A lysine perched on a loop between two strands is the landmark of this site, with a tyrosine and a valine following it along the chain. The target is a bacterial lipoyl-binding domain-containing protein, and the binder is a helical minibinder of 73 residues.

Target sequence: MTTVRGCNLPEDVFYLIEKHVWAKPVDGGSVRVGMTAVAAKLSGGKLAAVTIRKKNLGQPVAQGKSVATVESSKYVGPVVSPVSGTLLRGNDKLEADPNLAVTDPYGEGWIAEIQASAWDAEKGGLATGSDGIAKYQAKLEADGISCE

Starting binder: GPKIKLTEEHWEELKKKVSDLDEDEKEALEKVVKRVEANPDEWREIITDFLLFIGNTEKLEKVLEFFERVEKQ

Backbone model:
Amino acid sequence: MTTVRGCNLPEDVFYLIEKHVWAKPVDGGSVRVGMTAVAAKLSGGKLAAVTIRKKNLGQPVAQGKSVATVESSKYVGPVVSPVSGTLLRGNDKLEADPNLAVTDPYGEGWIAEIQASAWDAEKGGLATGSDGIAKYQAKLEADGISCE
Amino acid sequence: GPKIKLTEEHWEELKKKVSDLDEDEKEALEKVVKRVEANPDEWREIITDFLLFIGNTEKLEKVLEFFERVEKQ
Repeated sequence: MTTVRGCNLPEDVFYLIEKHVWAKPVDGGSVRVGMTAVAAKLSGGKLAAVTIRKKNLGQPVAQGKSVATVESSKYVGPVVSPVSGTLLRGNDKLEADPNLAVTDPYGEGWIAEIQASAWDAEKGGLATGSDGIAKYQAKLEADGISCE
Repeated sequence: GPKIKLTEEHWEELKKKVSDLDEDEKEALEKVVKRVEANPDEWREIITDFLLFIGNTEKLEKVLEFFERVEKQ
């Protein structure tokens, strides 16, 4: 598990760094999406709710547009899709346990699943691998963000 | 009692400063302002973390100055 400034940032997902979200292709051809450990830190590290935008289910969403809202006692923020596509479903486990998105953001804490409409064209604009981690580190340094 | 309470005039000024936010971000900001009003001693952290979360650091200084003015009123 790669850690940068105390934030867990695995190399095997694709990041939309400025929005603190990740994308990962999964078996069956869809793309899973969640917030990063950085977003979890910025949300206060303890969530009261993660709510999928139900009116968008089965509908197209553009890259950078909201698919869910995260809420804590002090924070509310949109989770955006790092990819364009159709919003297939949210993670039902988060209805009962929203803190999975904090404790396991890249695993059981995934937030939405997207049928990507332009993955090959869009993935090149996302950050991944060791080069992606270096870019995220630069962003964290510029913004003064630490998970420690 | 809270040190920060936005009037309608304050709210209109804030909307102008953040006109570049999309509709979802503006909706979230409205809810974040309610949290600021409920937790006025923590307003700077709440607003800063929100703007960092949505990736809009260009407006951070101007928005913090706005809330500083509201706090002093």

The binder's second and third helices face that lysine, K74, and its surroundings. Each round mutates the reference, meaning the best design so far, and is compared with it. All structures and outcomes here are computed from models of the interface, not measured.

## Round 1: V32→Q

The binder's V32, in helix 2, rests against the target's V76. As a result of V32→Q, predicted affinity falls sharply. The glutamine hydrogen-bonds to the backbone of target K74 and V76 and touches Y75, but binder A28, R35 and I46 each lose a contact. Fitting in a longer, polar side chain probably disturbs its neighbours, so the starting design stays the reference.

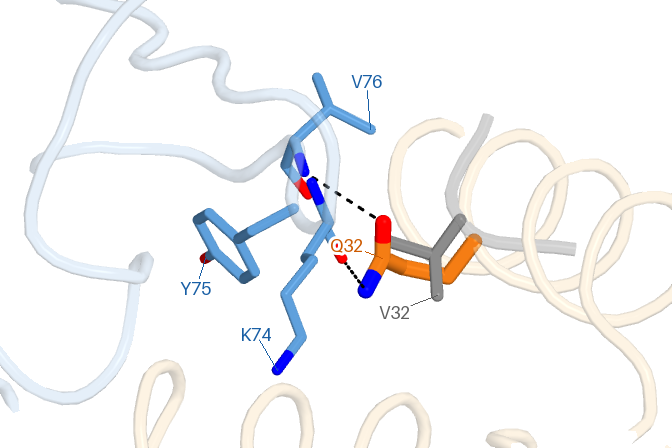
V32→Q beside target K74, Y75 and V76, with the old side chain gray, the new one orange and the target's residues blue. These views use one predicted model apiece and draw its polar contacts as dashes; a bond that most other predictions lack is treated as absent in the text.

## Round 2: N39→E/F53→V

The binder's loop residue N39 grazes target S73, while F53, in helix 3, nestles among target A39, L42, V70, Y75 and G77. The sequence containing N39→E/F53→V is predicted to bind far more loosely, and the model cannot place it reliably. The added charge or the smaller, branched side chain could be responsible.

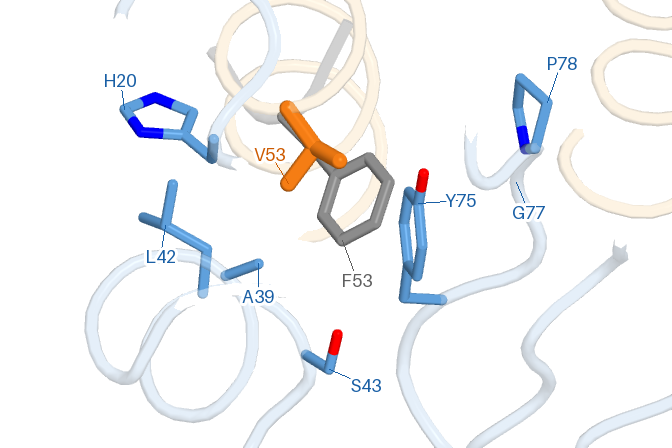
F53→V with target residues including A39, L42, Y75 and G77.

## Round 3: G55→Y

G55 sits in the loop after the binder's helix 3 and brushes target E18. With G55→Y, modelled binding suffers badly, and no dependable arrangement emerges. Glycine allows tight turns and close approaches, and this loop may need one or both.

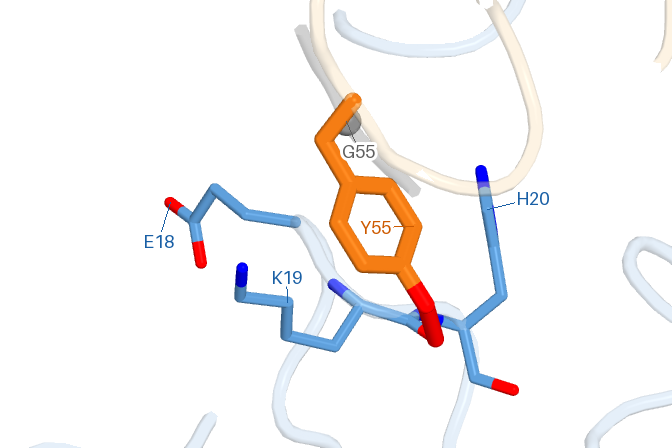
G55→Y near target E18, K19 and H20.

## Round 4: D24→Y/G55→P

The binder's D24, in helix 2, forms a salt bridge with target R53 and touches S66; G55 lies at the edge of target E18. After D24→Y/G55→P, expected affinity drops steeply and the binder's position becomes uncertain. Tyrosine gives up a charge pair and proline constrains the loop, so either could be costly.

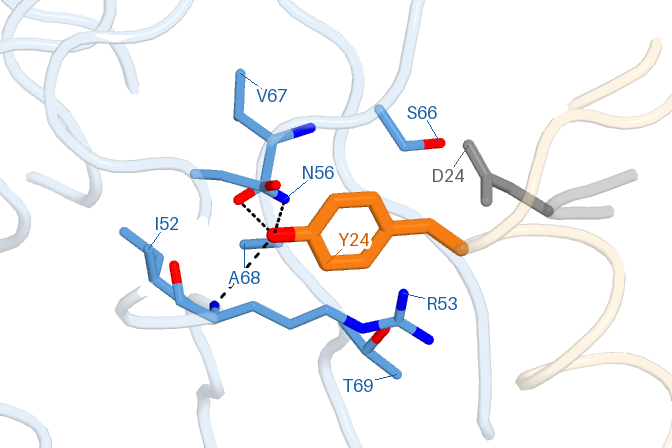
D24→Y with target R53, S66 and their neighbours.

## Round 5: E42→W

E42, in a binder loop, lies along target K74 and pairs with its charge. The sequence containing E42→W binds more loosely in the prediction. Tryptophan finds no lasting contact, and binder R35 loses its salt bridge to target E71. An acid seems a better partner for this lysine than a large ring.

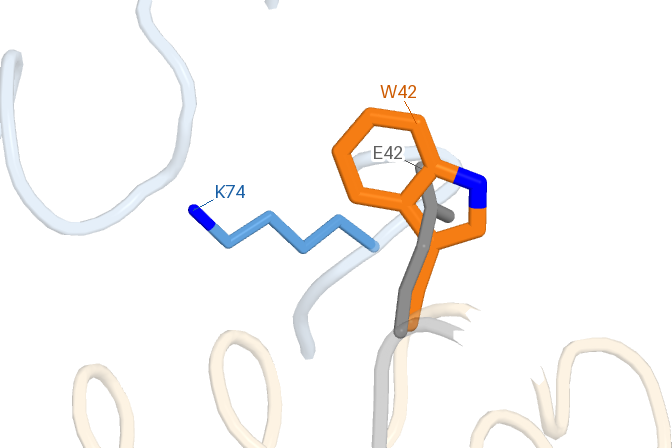
E42→W next to target K74.

## Round 6: E27→K/F53→W

The binder's E27, in helix 2, only skims target R53, and F53 occupies the patch around target L42 and Y75. On the matter of E27→K/F53→W, predicted binding suffers. Tryptophan keeps much of the patch, reaches target M35 and S43, and hydrogen-bonds to the backbone of P78. The new lysine, however, puts a positive charge near target R53. Repulsion may outweigh the added contacts, or the larger ring may itself fit poorly.

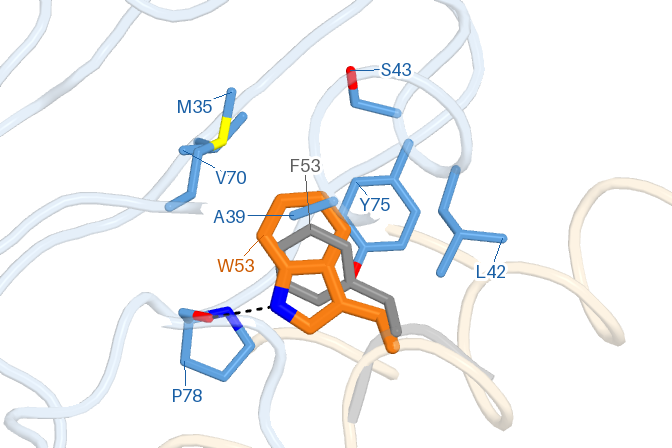
F53→W among target M35, A39, L42, S43, V70, Y75 and P78.

## Round 7: E25→Q/I54→Y

Both binder residues engage target K19: E25, in helix 2, through a salt bridge, and I54, in helix 3, through a backbone hydrogen bond. I54 also leans on target P78. As a result of E25→Q/I54→Y, computed affinity decreases greatly, with no trustworthy model of the complex. Lost charge and added bulk are both plausible causes.

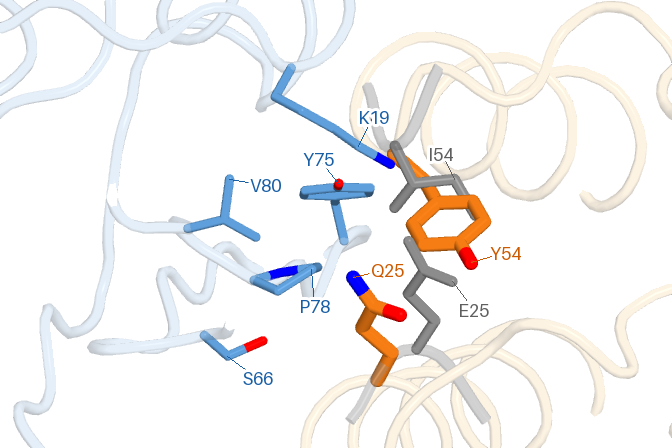
I54→Y/E25→Q around target K19, S66, Y75, P78 and V80.

## Round 8: K17→L/F53→G

K17, in the binder's helix 1, has no persistent contact with the target. F53 sits against target A39, L42, V70, Y75 and G77. The sequence containing K17→L/F53→G is predicted to bind more tightly, and it becomes the reference.

L17 stays off the interface, and G53 makes only glancing contact with target E18, K19, H20, L42 and Y75. The gains appear elsewhere: binder K31 forms a salt bridge with target E71, and binder G55 makes a backbone-to-backbone hydrogen bond with target E18. Removing the ring may let the end of helix 3 settle against the target, though leucine could also help by stabilizing the binder. Neither mutation is tested alone.

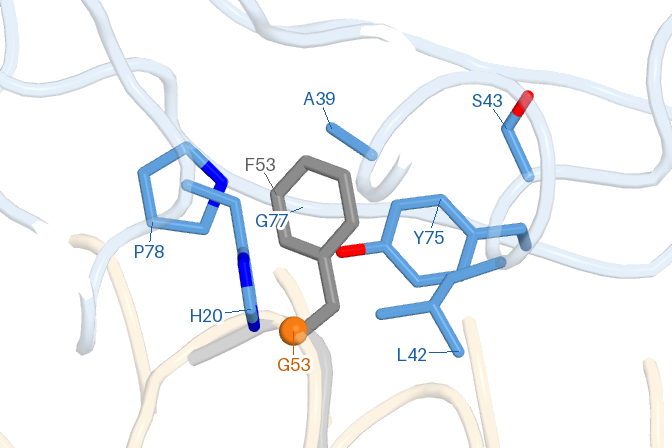
F53→G with target residues including H20, A39, L42 and Y75.

## Round 9: F50→L

In the new reference, the binder's F50, in helix 3, lightly touches target Y75 and V76. With F50→L, predicted binding suffers severely and the binder has no settled placement. Such faint contacts do not explain so large a loss; the ring may support the binder's own helices.

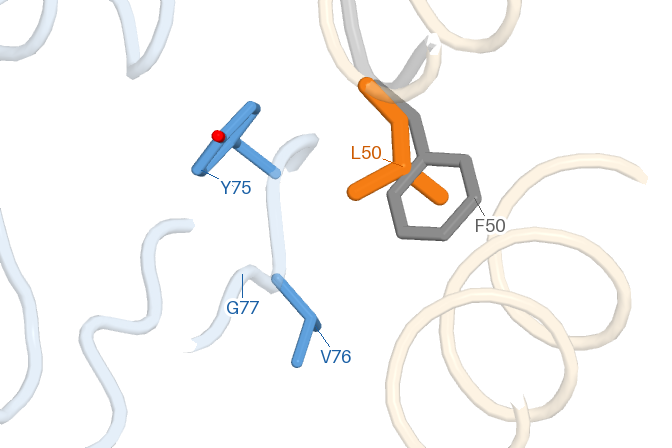
F50→L, overlaid on the reference's pose, near target Y75, V76 and G77.

## Round 10: F50→I

The same binder phenylalanine, at the fringe of target Y75 and V76, now becomes isoleucine. As a result of F50→I, modelled affinity plunges, again without a reliable complex. Leucine and isoleucine are both hydrophobic, so the position probably depends on the size or flat shape of the ring.

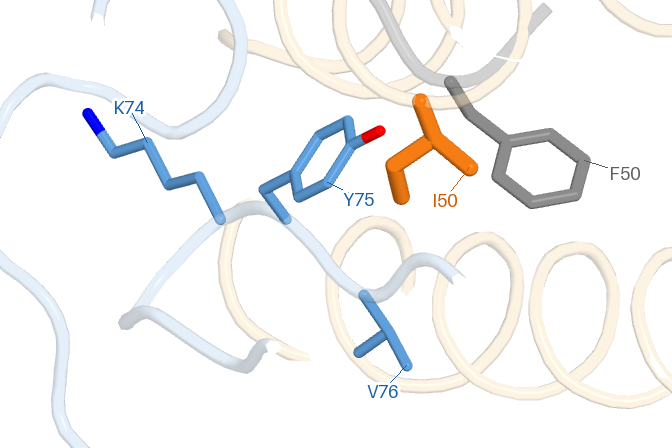
F50→I, overlaid on the reference's pose, near target K74, Y75 and V76.

## Round 11: K31→M/G55→K

The binder's K31, in helix 2, pairs with target E71 and lies against V76, while G55 bonds to the backbone of target E18. The sequence containing K31→M/G55→K is expected to bind much more loosely, and its position is unresolved. Methionine cannot make the salt bridge, and round 3 suggests that replacing the glycine could be damaging enough by itself.

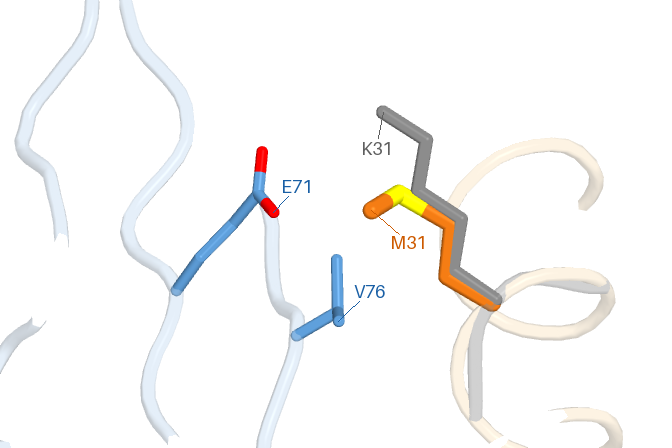
K31→M, overlaid on the reference's pose, beside target E71 and V76.

## Round 12: L52→A/I54→K

In the binder's helix 3, L52 contacts target L42, D143 and I145, and I54 contacts target P78. Their backbones hydrogen-bond to target H20 and K19, respectively. On the matter of L52→A/I54→K, computed binding suffers heavily, and the model finds no convincing fit. Shrinking one hydrophobic side chain and charging the other probably loosens this whole segment.

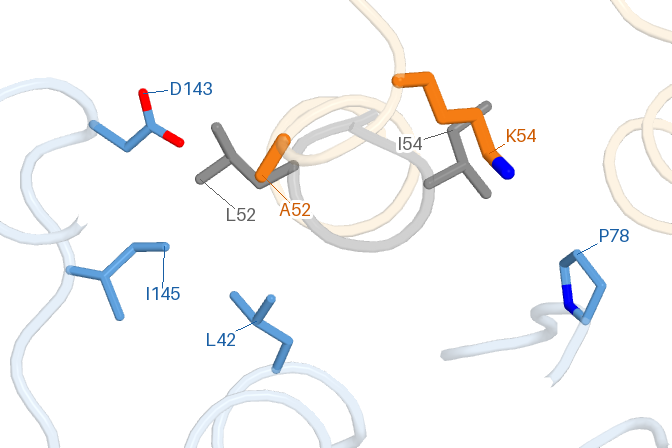
L52→A/I54→K, overlaid on the reference's pose, with target L42, P78, D143 and I145.

## Round 13: R35→V

R35, in the binder's helix 2, forms a salt bridge with target E71, hydrogen-bonds to the backbone of S72 and S73, and stretches along S73 to V76. As a result of R35→V, predicted affinity falls a long way. Valine touches only target K74. It has neither arginine's reach nor its charged, hydrogen-bonding tip, which likely explains the loss.

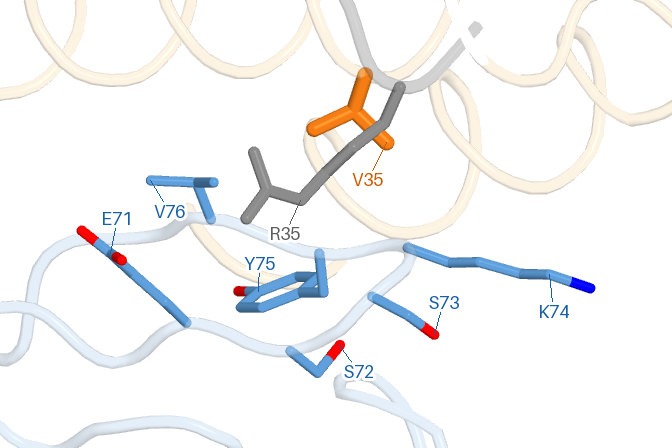
R35→V against the target stretch from E71 to V76.

## Round 14: A28→I/G53→S

The binder's A28, in helix 2, meets target V76, and G53 hovers near target H20, L42 and Y75. The sequence containing A28→I/G53→S binds far more loosely in the model. Isoleucine extends to target G77 and P78, serine hydrogen-bonds to target Y75, and binder N39 now touches target K74. Yet binder V32 loses its hold on target V76. Extra bulk at either position may be nudging the helices out of their fit.

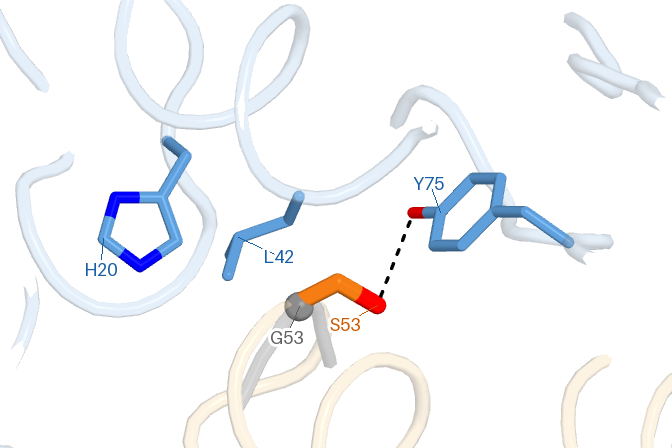
G53→S with target H20, L42 and Y75.

## Round 15: V32→A/R35→V

The binder's V32 touches target V76, and R35, a helical turn away, spans target E71 to V76. With V32→A/R35→V, expected binding suffers greatly. Alanine keeps no regular contact, and valine again reaches only target K74. R35→V alone already brings a large loss, so the alanine's share is unclear.

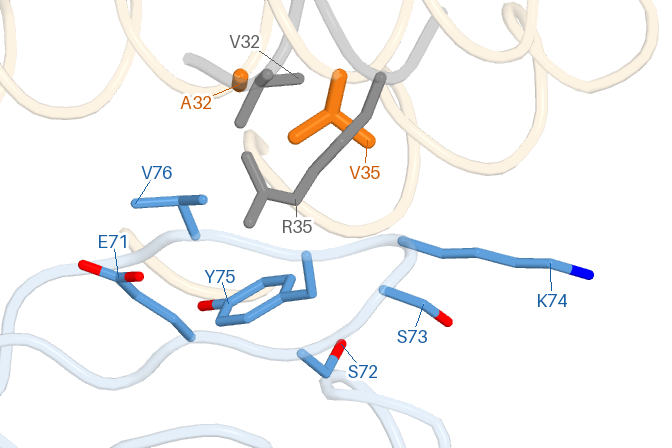
V32→A/R35→V facing target E71 through V76.

## Round 16: E42→K/I46→L

The binder's E42 and I46, the latter in helix 3, both lie against target K74, and E42 also pairs with its charge. As a result of E42→K/I46→L, predicted affinity decreases. Leucine keeps the contact, but K42 has no stable partner, and binder E45 and D49 form salt bridges with target K74 instead. Binder R35 loses target Y75, I54 loses target P78, and G55 loses its bond to target E18. The replacement charge pairs apparently fail to offset these losses.

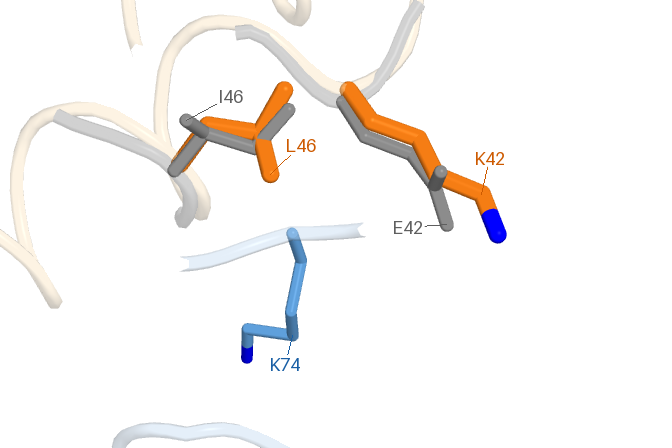
E42→K/I46→L around target K74.

## Round 17: I46→L

This time the binder's I46, which rests on target K74, changes alone. The sequence containing I46→L is predicted to bind more loosely. Leucine still touches target K74, but binder E42 no longer lies snugly along it, R35 loses target Y75, and G55 loses its bond to target E18. Moving a side-chain branch seems enough to shift the interface, and may account for some of the loss in round 16.

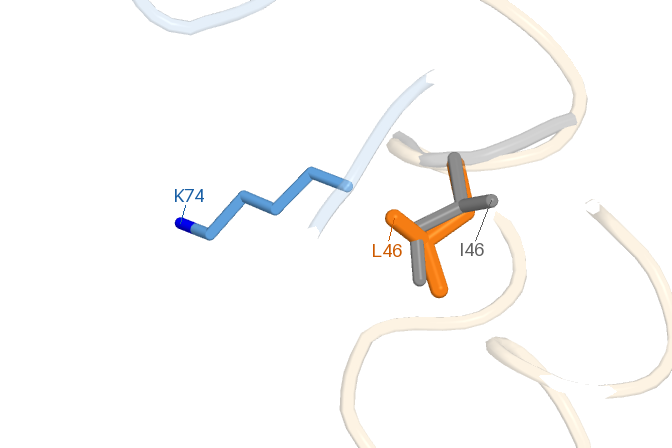
I46→L beside target K74.

## Round 18: A28→R

The small methyl group of the binder's A28 sits against target V76. On the matter of A28→R, modelled binding suffers drastically, leaving the binder without a credible position. Together with the isoleucine variant in round 14, this suggests there is little room for a larger side chain.

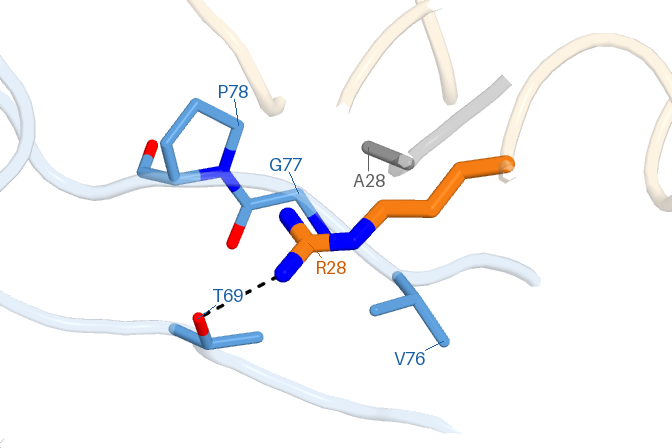
A28→R near target T69, V76, G77 and P78.

## Round 19: D49→N

The binder's D49, in helix 3, lies against target L42. As a result of D49→N, predicted affinity increases, and this design becomes the reference. Asparagine keeps that contact, hydrogen-bonds to the backbone of target L42 and touches target Y75, although binder R35 gives up its bond to the backbone of target S73. The amide is about the same size as the acid, but it can donate a hydrogen bond and brings no charge to a hydrophobic patch. Both differences probably help.

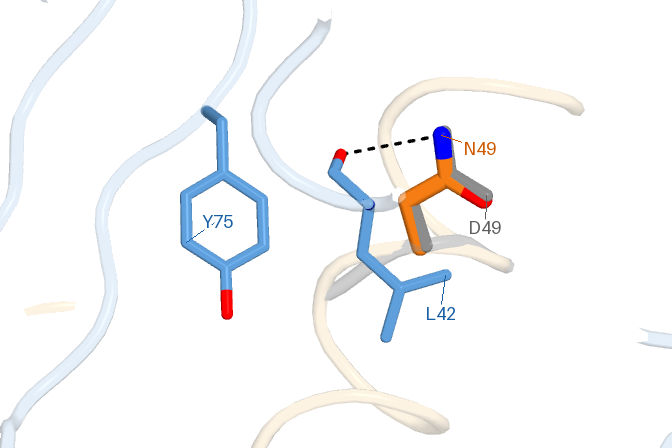
D49→N with target L42 and Y75.

## What the predictions favor

The best design carries K17→L/D49→N/F53→G. It is predicted to bind more tightly than the starting design, and its interface is modelled with confidence.

Final binder: GPKIKLTEEHWEELKKLVSDLDEDEKEALEKVVKRVEANPDEWREIITNFLLGIGNTEKLEKVLEFFERVEKQ

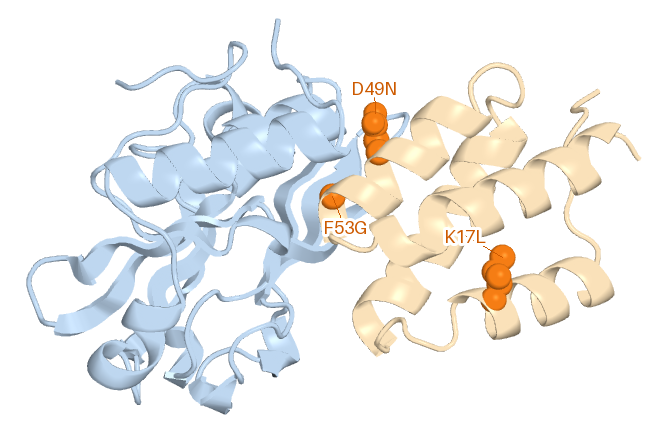
The final complex, with the target pale blue, the binder pale orange and the side chains that differ from the start as orange spheres.

Along the target's E71 to V76 stretch, the predictions favor arginine at binder position 35, where it combines a salt bridge, backbone hydrogen bonding and a long contact surface. Target V76 suits compact, nonpolar partners, the binder's A28 and V32. Target K74 suits an acid at binder position 42 and isoleucine at 46.

Near target L42 and Y75, the models prefer a neutral amide at binder position 49. The best design also has glycine at 53, though its benefit is never separated from that of L17. Binder F50 and G55 appear to need preserving despite their light contact. Hydrophobic L52 and I54 sit where the binder's backbone meets target K19 and H20, and complementary charges complete the interface: binder D24 and E27 with target R53, E25 with target K19, and K31 with target E71. These last residues are changed only in pairs, so their individual importance is less certain.

The predictions argue against larger side chains facing target V76, a shortened binder R35, the loss of the ring at 50 or the glycine at 55, and, more tentatively, positive charge near target R53 or K74. They also give little reason to pursue new contacts for their own sake, since several variants gain them while losing predicted affinity.